# Nanobody substitutions at the surface of cytochrome c6

The target is cytochrome c6: MRSILIFCSLLVTLLFTNPTENTFAGDLTAGEQIFNANCSACHAGGNNAIMPEKTLKKDILSDNNMNNITAITNQVKNGKNAMPAFGGRLADEDIENVATYVLDQSEKGWE

The starting nanobody, numbered sequentially along its chain: DVQLVESGGGLVQPGGSLRLSCAASESISGIKLIAWYRQGPGEQRELVAVIFSNGLTGYADSVKGRFTISRDNAKNMVYLLMSNLRPEDTAVYYCNRRGRGPWGQGTQVTVSS

Here is the predicted structure of the unmutated complex.
């Protein structure tokens, strides 16, 4: 008389790995939304409406030592010349997100 | 095209104040930005201040703390209040929507003792 009714139902893992996968894409997506709301009046398409030579194009960023997140973040936070300061208007995370977006777009040619 | 006409320039002593006016031919409520530029004798035209439709402002480092840009959408006007004027502020002042032409006649500001 042997009844083998041992089922290991604990092996069924219903763990889903997907609830926060959109977090990675959110940095560039959040950065784009911030750019369109706050920056595009002057910088649409990576241009500069008020100082046409001071663009956000890859070569111009590189020539000005602005082709890195720290430099872009610092300028967005503190402003420069007639560019307004956004520190205190945007959270630090939002500033980092838009800086990430700008750098990403400069590498892609502002497609 | 929106035409912008500058006025309010004049002769002023160092430390004095002037308010420049930029009158638009059409409503400015839909204009995303308007900026003041200046060109001194023998110099290139340079950006002085900008105001955006959302109320943000920016100033050249040489004028920060002395100049104030503002807009009045109901009057279709942009103003540049210049305080504590210096001889180096002597220039023709222009308002424009872009960093290139067409440019208006401008308004002369002369700061001289």

Everything we say about structure and binding comes from computational prediction rather than measurement.

Mutant 1. We begin with Phe52Arg; relative to the starting design, predicted binding deteriorates sharply. Phe52, in the binder's CDR2, rests against the target's Ala41 and Pro84, and with arginine there the complex has no reliable arrangement. These nonpolar neighbors probably offer little compensation for burying a charge.

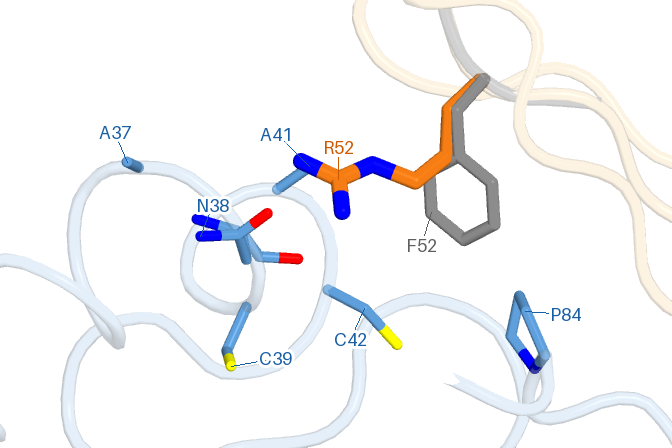
Phe52Arg overlaid on the earlier pose near Ala41 and Pro84, with the old side chain gray, the new one orange and target residues blue. These views use one predicted model apiece and draw its polar contacts as dashes; the text goes by what most predictions agree on, which may be fewer bonds.

Mutant 2. Under Arg98Val, the computed affinity drops steeply. Arg98, in CDR3, only grazes the target's Ala49, yet the valine mutant finds no convincing placement. So faint a contact does not explain the loss; perhaps the arginine helps shape its own loop.

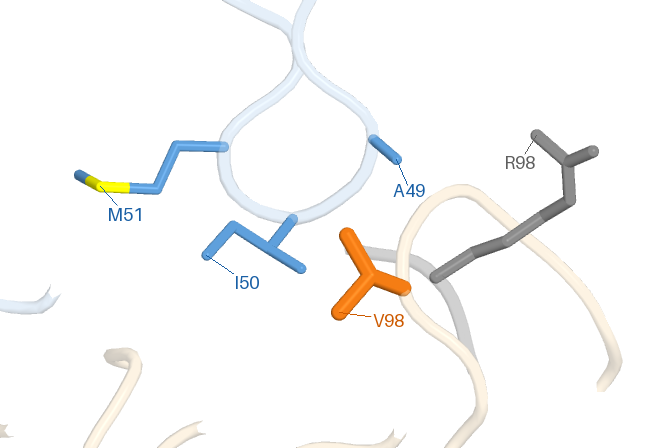
Arg98Val overlaid on the earlier pose near target Ala49 and Ile50.

Mutant 3. Looking at Val50Met+Arg98Met+Arg100Val, the predicted verdict is strongly unfavorable. The binder's Val50, in CDR2, lies against target Ile50, while CDR3's Arg98 brushes Ala49 and Arg100 leans on Pro52. The mutant cannot be docked with confidence, and we cannot single out a cause, although Arg98 is again among the residues replaced.

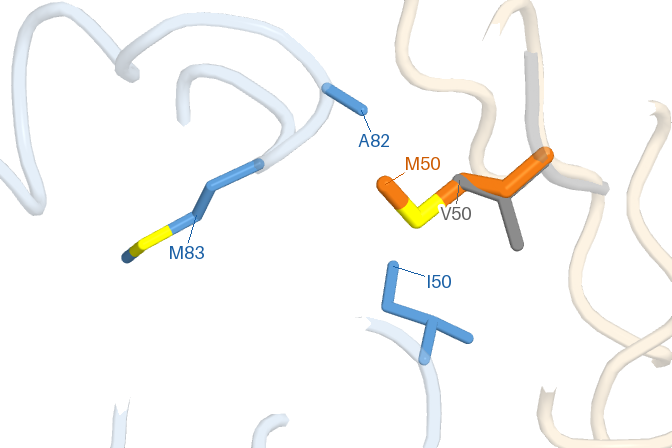
Val50Met overlaid on the earlier pose near target Ile50 and Ala82.

Mutant 4. Next is Leu56Lys; against the running best, still our starting design, modelled binding weakens greatly. Leu56 in CDR2 nestles among the target's Pro84, Phe86 and Arg89, whereas lysine leaves the pose uncertain. A positive charge plausibly suits neither the two rings nor the nearby arginine.

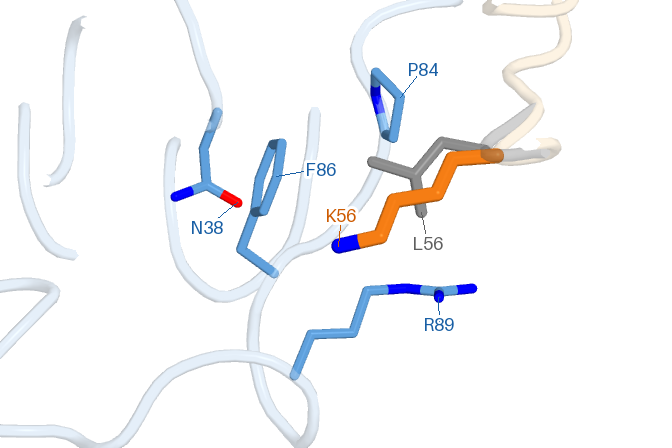
Leu56Lys overlaid on the earlier pose near target Pro84, Phe86 and Arg89.

Mutant 5. Under Lys32Tyr+Arg98Met, the expected affinity falls a long way. Lys32 in CDR1 touches the target's Ala41, Arg98 skims Ala49, and replacing both leaves no dependable complex. The tyrosine may be too bulky, but Arg98 is also missing, so we cannot separate their effects.

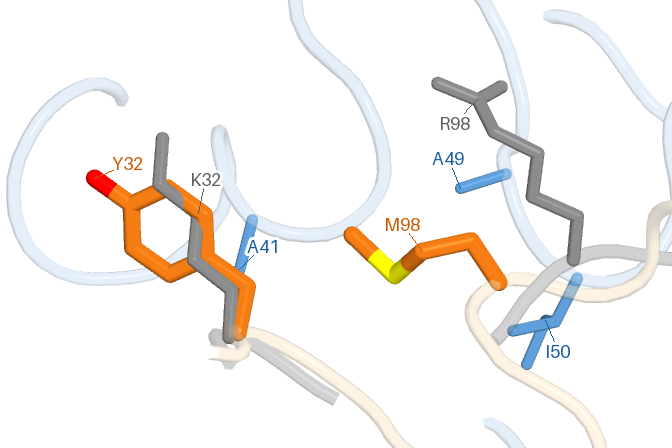
Lys32Tyr+Arg98Met overlaid on the earlier pose near target Ala41 and Ala49.

Mutant 6. Looking at Gly99Glu, the predicted verdict is favorable. Gly99 in CDR3 makes a backbone-to-backbone hydrogen bond with the target's Ala49. Glutamate keeps that bond and also presses against target Ile50 and Pro52. The benefit probably comes from a side chain filling space that glycine leaves empty. This becomes the running best.

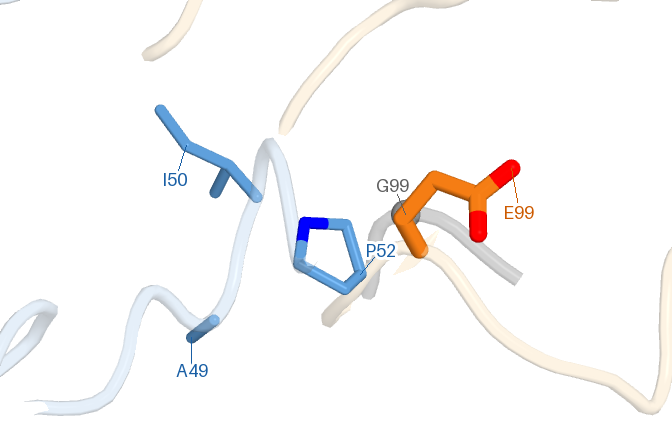
Gly99Glu beside target Ala49, Ile50 and Pro52.

Mutant 7. Now Tyr59Phe; relative to the running best, computed binding is essentially unchanged. This CDR2 residue hydrogen-bonds to the target's Ala82 through both backbones, and phenylalanine does the same. The hydroxyl appears to contribute little, and we keep tyrosine for now.

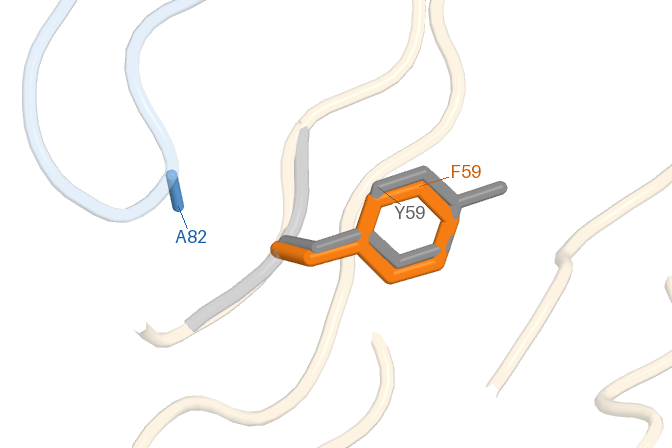
Tyr59Phe beside target Ala82.

Mutant 8. Under Leu33Phe+Phe52Ile+Leu56Ile, the modelled affinity moves far downward. Leu33 in CDR1 contacts the target's Cys42 and Ile50, Phe52 covers Ala41 and Pro84, and Leu56 meets Pro84, Phe86 and Arg89. All the replacements are hydrophobic, yet no trustworthy pose emerges. Shape evidently matters too, though we cannot tell which substitution fits poorly.

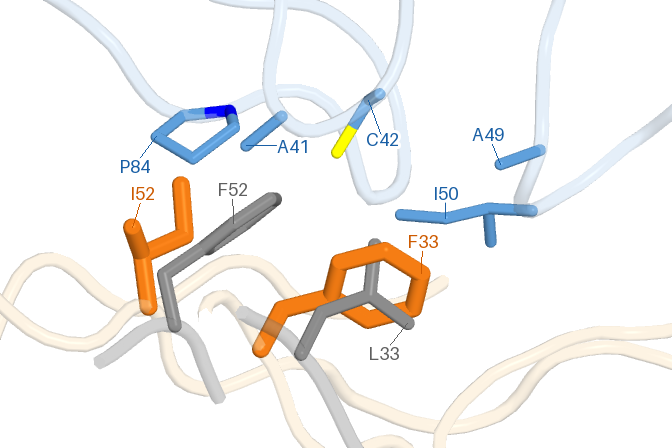
Leu33Phe and Phe52Ile near target Ala41, Cys42, Ile50 and Pro84.

Mutant 9. Looking at Phe52Met, the computed result is a gain. Where phenylalanine touches the target's Ala41 and Pro84, methionine lies against Pro84 and Phe86. The binder's Asn54 also reaches target Arg89, while framework Lys64 loses its hydrogen bond to the backbone of target Asn81. A flexible, uncharged chain may settle more easily onto this nonpolar patch. We carry Met52 forward.

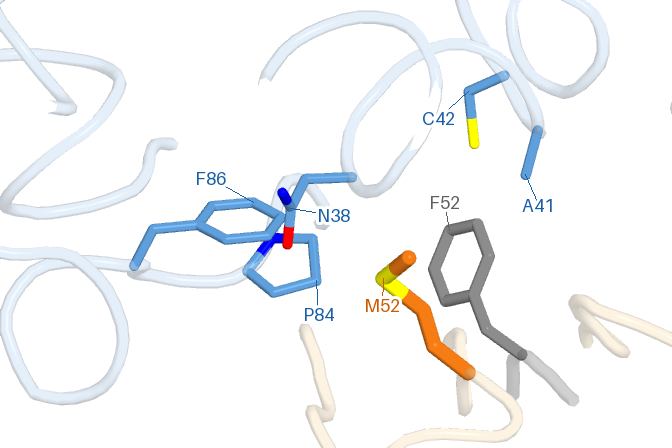
Phe52Met near target Ala41, Pro84 and Phe86.

Mutant 10. We turn to Val50Arg+Glu99Leu; compared with the running best, predicted binding deteriorates severely. The binder's Val50 and Glu99 both touch target Ile50, and Glu99 also engages Ala49 and Pro52. The mutant has no credible pose. Burying arginine against isoleucine is a plausible cause, but the leucine could contribute too.

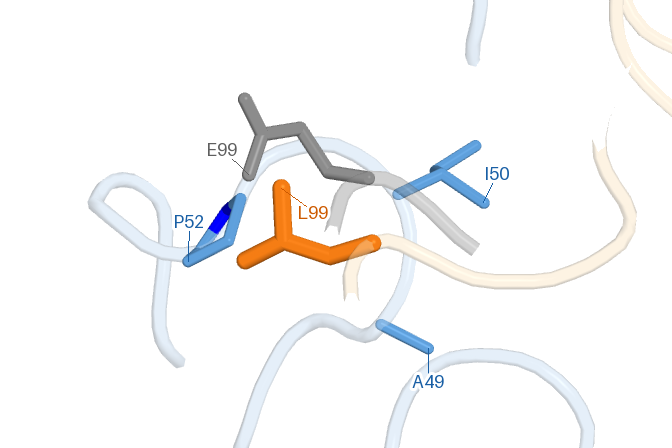
Glu99Leu overlaid on the earlier pose near target Ala49, Ile50 and Pro52.

Mutant 11. Under Asn54Glu, the expected affinity hardly moves. Both side chains at this CDR2 position rest against the target's Arg89. Opposite charges might attract, but no salt bridge appears, perhaps because water competes for them. Asn54 stays.

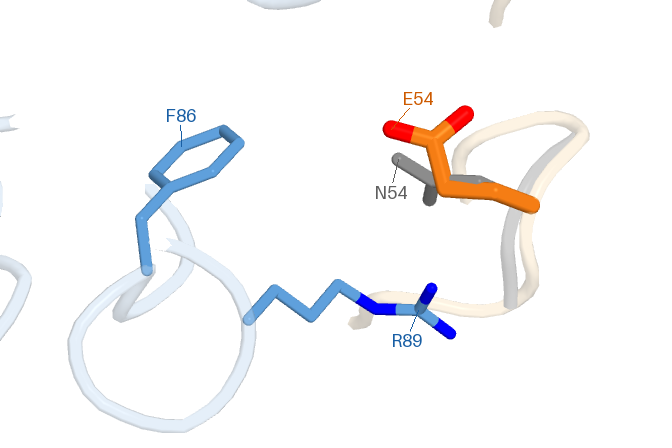
Asn54Glu near target Phe86 and Arg89.

Mutant 12. Looking at Gly58Arg, the modelled verdict is heavily unfavorable. Gly58 in CDR2 sits just within reach of the target's Asn81, Ala82 and Pro84, and arginine leaves the placement unresolved. The chains probably pass too close here to admit so large a side chain.

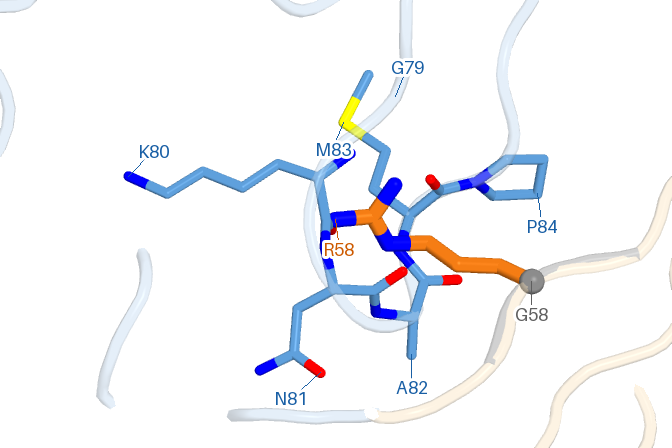
Gly58Arg overlaid on the earlier pose near target Asn81, Ala82 and Pro84.

Mutant 13. Here is Val50Met+Tyr59Ser; relative to the running best, predicted binding improves. The binder's Met50 retains the contact with target Ile50 and extends to Pro84, from which Met52 eases away. Ser59 gives up the backbone bond to target Ala82, only brushing it and Asn81, while Lys64 regains its bond to the Asn81 backbone. Methionine's reach may help, but neither substitution is tested alone. We keep both, and note that Met50, also present in mutant 3, can be accommodated.

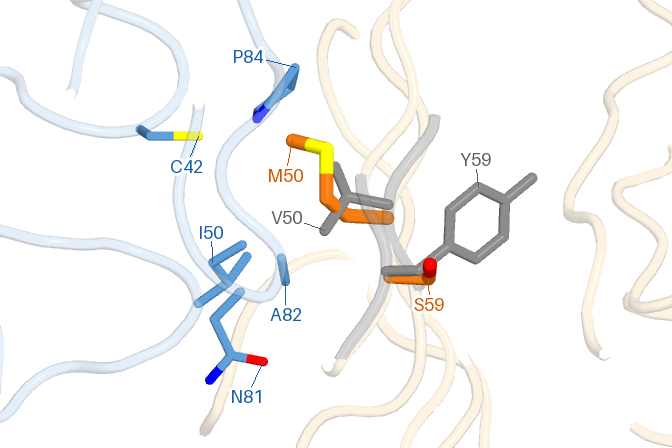
Val50Met+Tyr59Ser near target Ile50, Asn81, Ala82 and Pro84.

Mutant 14. Under Leu56Arg, the computed affinity declines steeply. Arginine preserves leucine's contacts with the target's Pro84, Phe86 and Arg89, and even adds a hydrogen bond to the backbone of Ala85. However, it places a positive charge beside target Arg89. Repulsion likely outweighs the new bond, which would also fit the lysine result in mutant 4.

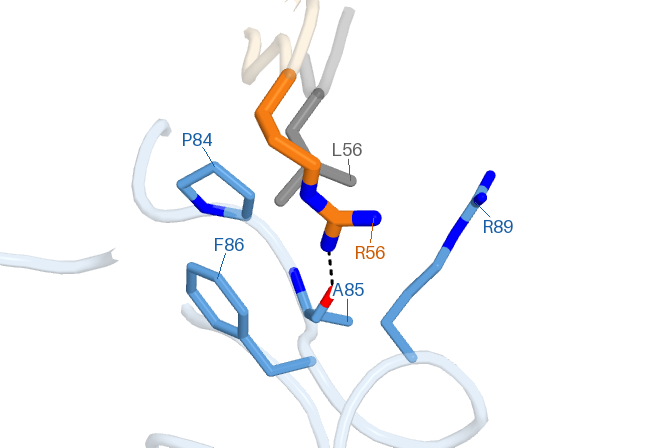
Leu56Arg near target Pro84, Ala85, Phe86 and Arg89.

Mutant 15. Looking at Met52Lys, the predicted verdict is a large loss. Met52 now only lightly touches the target's Asn38, Ala41, Pro84 and Phe86, yet lysine leaves no well-defined complex. Since lysine is similarly long and flexible, its charge is the likely problem, as with arginine in mutant 1.

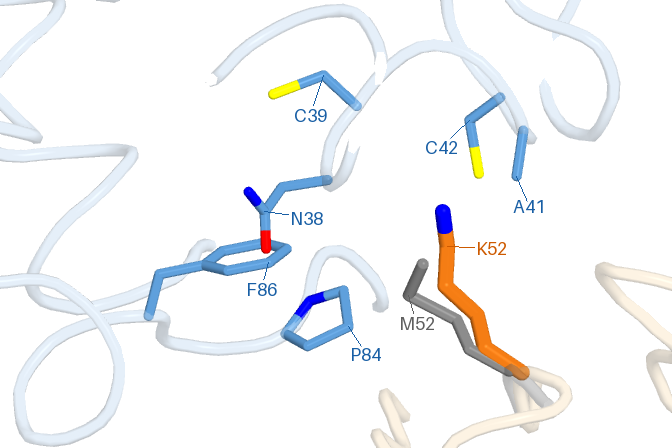
Met52Lys overlaid on the earlier pose near target Asn38, Ala41, Pro84 and Phe86.

Mutant 16. Now Leu33Ile+Glu99Asp+Arg100Lys; against the running best, modelled binding strengthens. Ile33 stays on the target's Cys42 but trades Ile50 for Ala41. Asp99 preserves the backbone bond to target Ala49 and the contacts with Ile50 and Pro52. At binder position 100, neither arginine nor lysine touches the target consistently by this stage. The binder's Asn54 gains a backbone hydrogen bond to target Arg89. These conservative substitutions may refine the fit, though none can be credited individually. All three are kept.

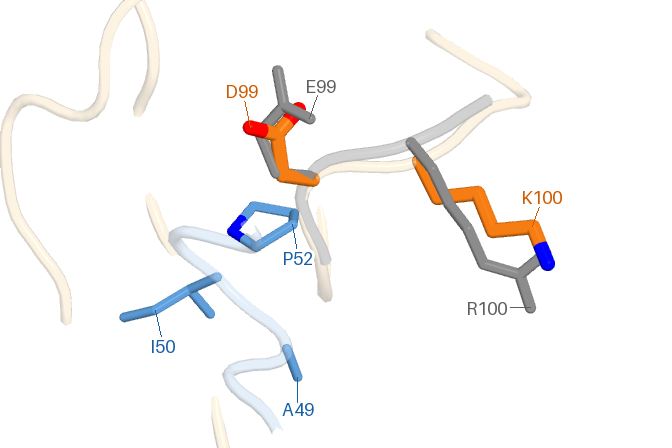
Glu99Asp and Arg100Lys near target Ala49, Ile50 and Pro52.

Mutant 16 is the best overall, with a confidently modelled interface and far better predicted binding than the start. It carries Leu33Ile+Val50Met+Phe52Met+Tyr59Ser+Gly99Asp+Arg100Lys.

Its sequence is: DVQLVESGGGLVQPGGSLRLSCAASESISGIKIIAWYRQGPGEQRELVAMIMSNGLTGSADSVKGRFTISRDNAKNMVYLLMSNLRPEDTAVYYCNRRDKGPWGQGTQVTVSS

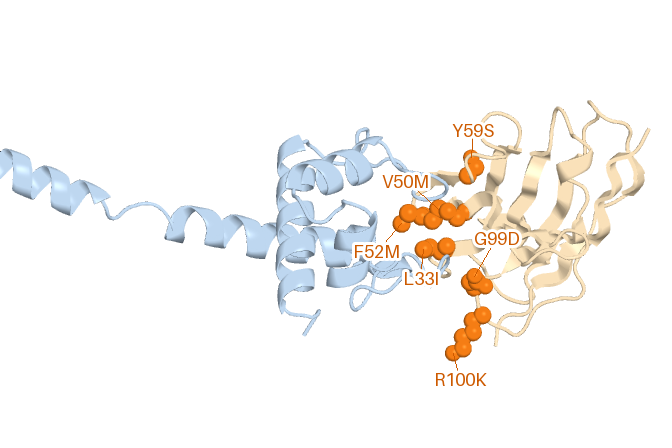
The whole final complex, with the target pale blue, the binder pale orange and side chains that differ from the start as orange spheres.

So what does this target want? The predictions favor well-fitted nonpolar side chains over its nonpolar surface. The binder's Ile33 covers target Ala41 and Cys42, framework Leu47 meets Ile50, Met51 and Ala82, and Met50 spans Ile50 and Pro84. Met52 rests on target Phe86, and Leu56 on Pro84, Phe86 and Arg89.

Hydrogen bonds, often involving backbone atoms, complete the modelled interface: binder Tyr37 to target Ile50, Asp61 and Lys64 to Asn81, Asn54 to Arg89, and Asp99 to Ala49. At binder position 99, the models prefer a side chain that reaches target Ile50 and Pro52, as glutamate and aspartate both do. Positions 54 and 59 appear more tolerant.

The predictions argue against positive charge at binder positions 52 and 56, against bulk in place of Gly58 and, less certainly, against arginine at 50. They also favor keeping Arg98, which ends up resting on target Ala49: every mutant lacking it fares much worse in the models, even though its contact at first looks minor.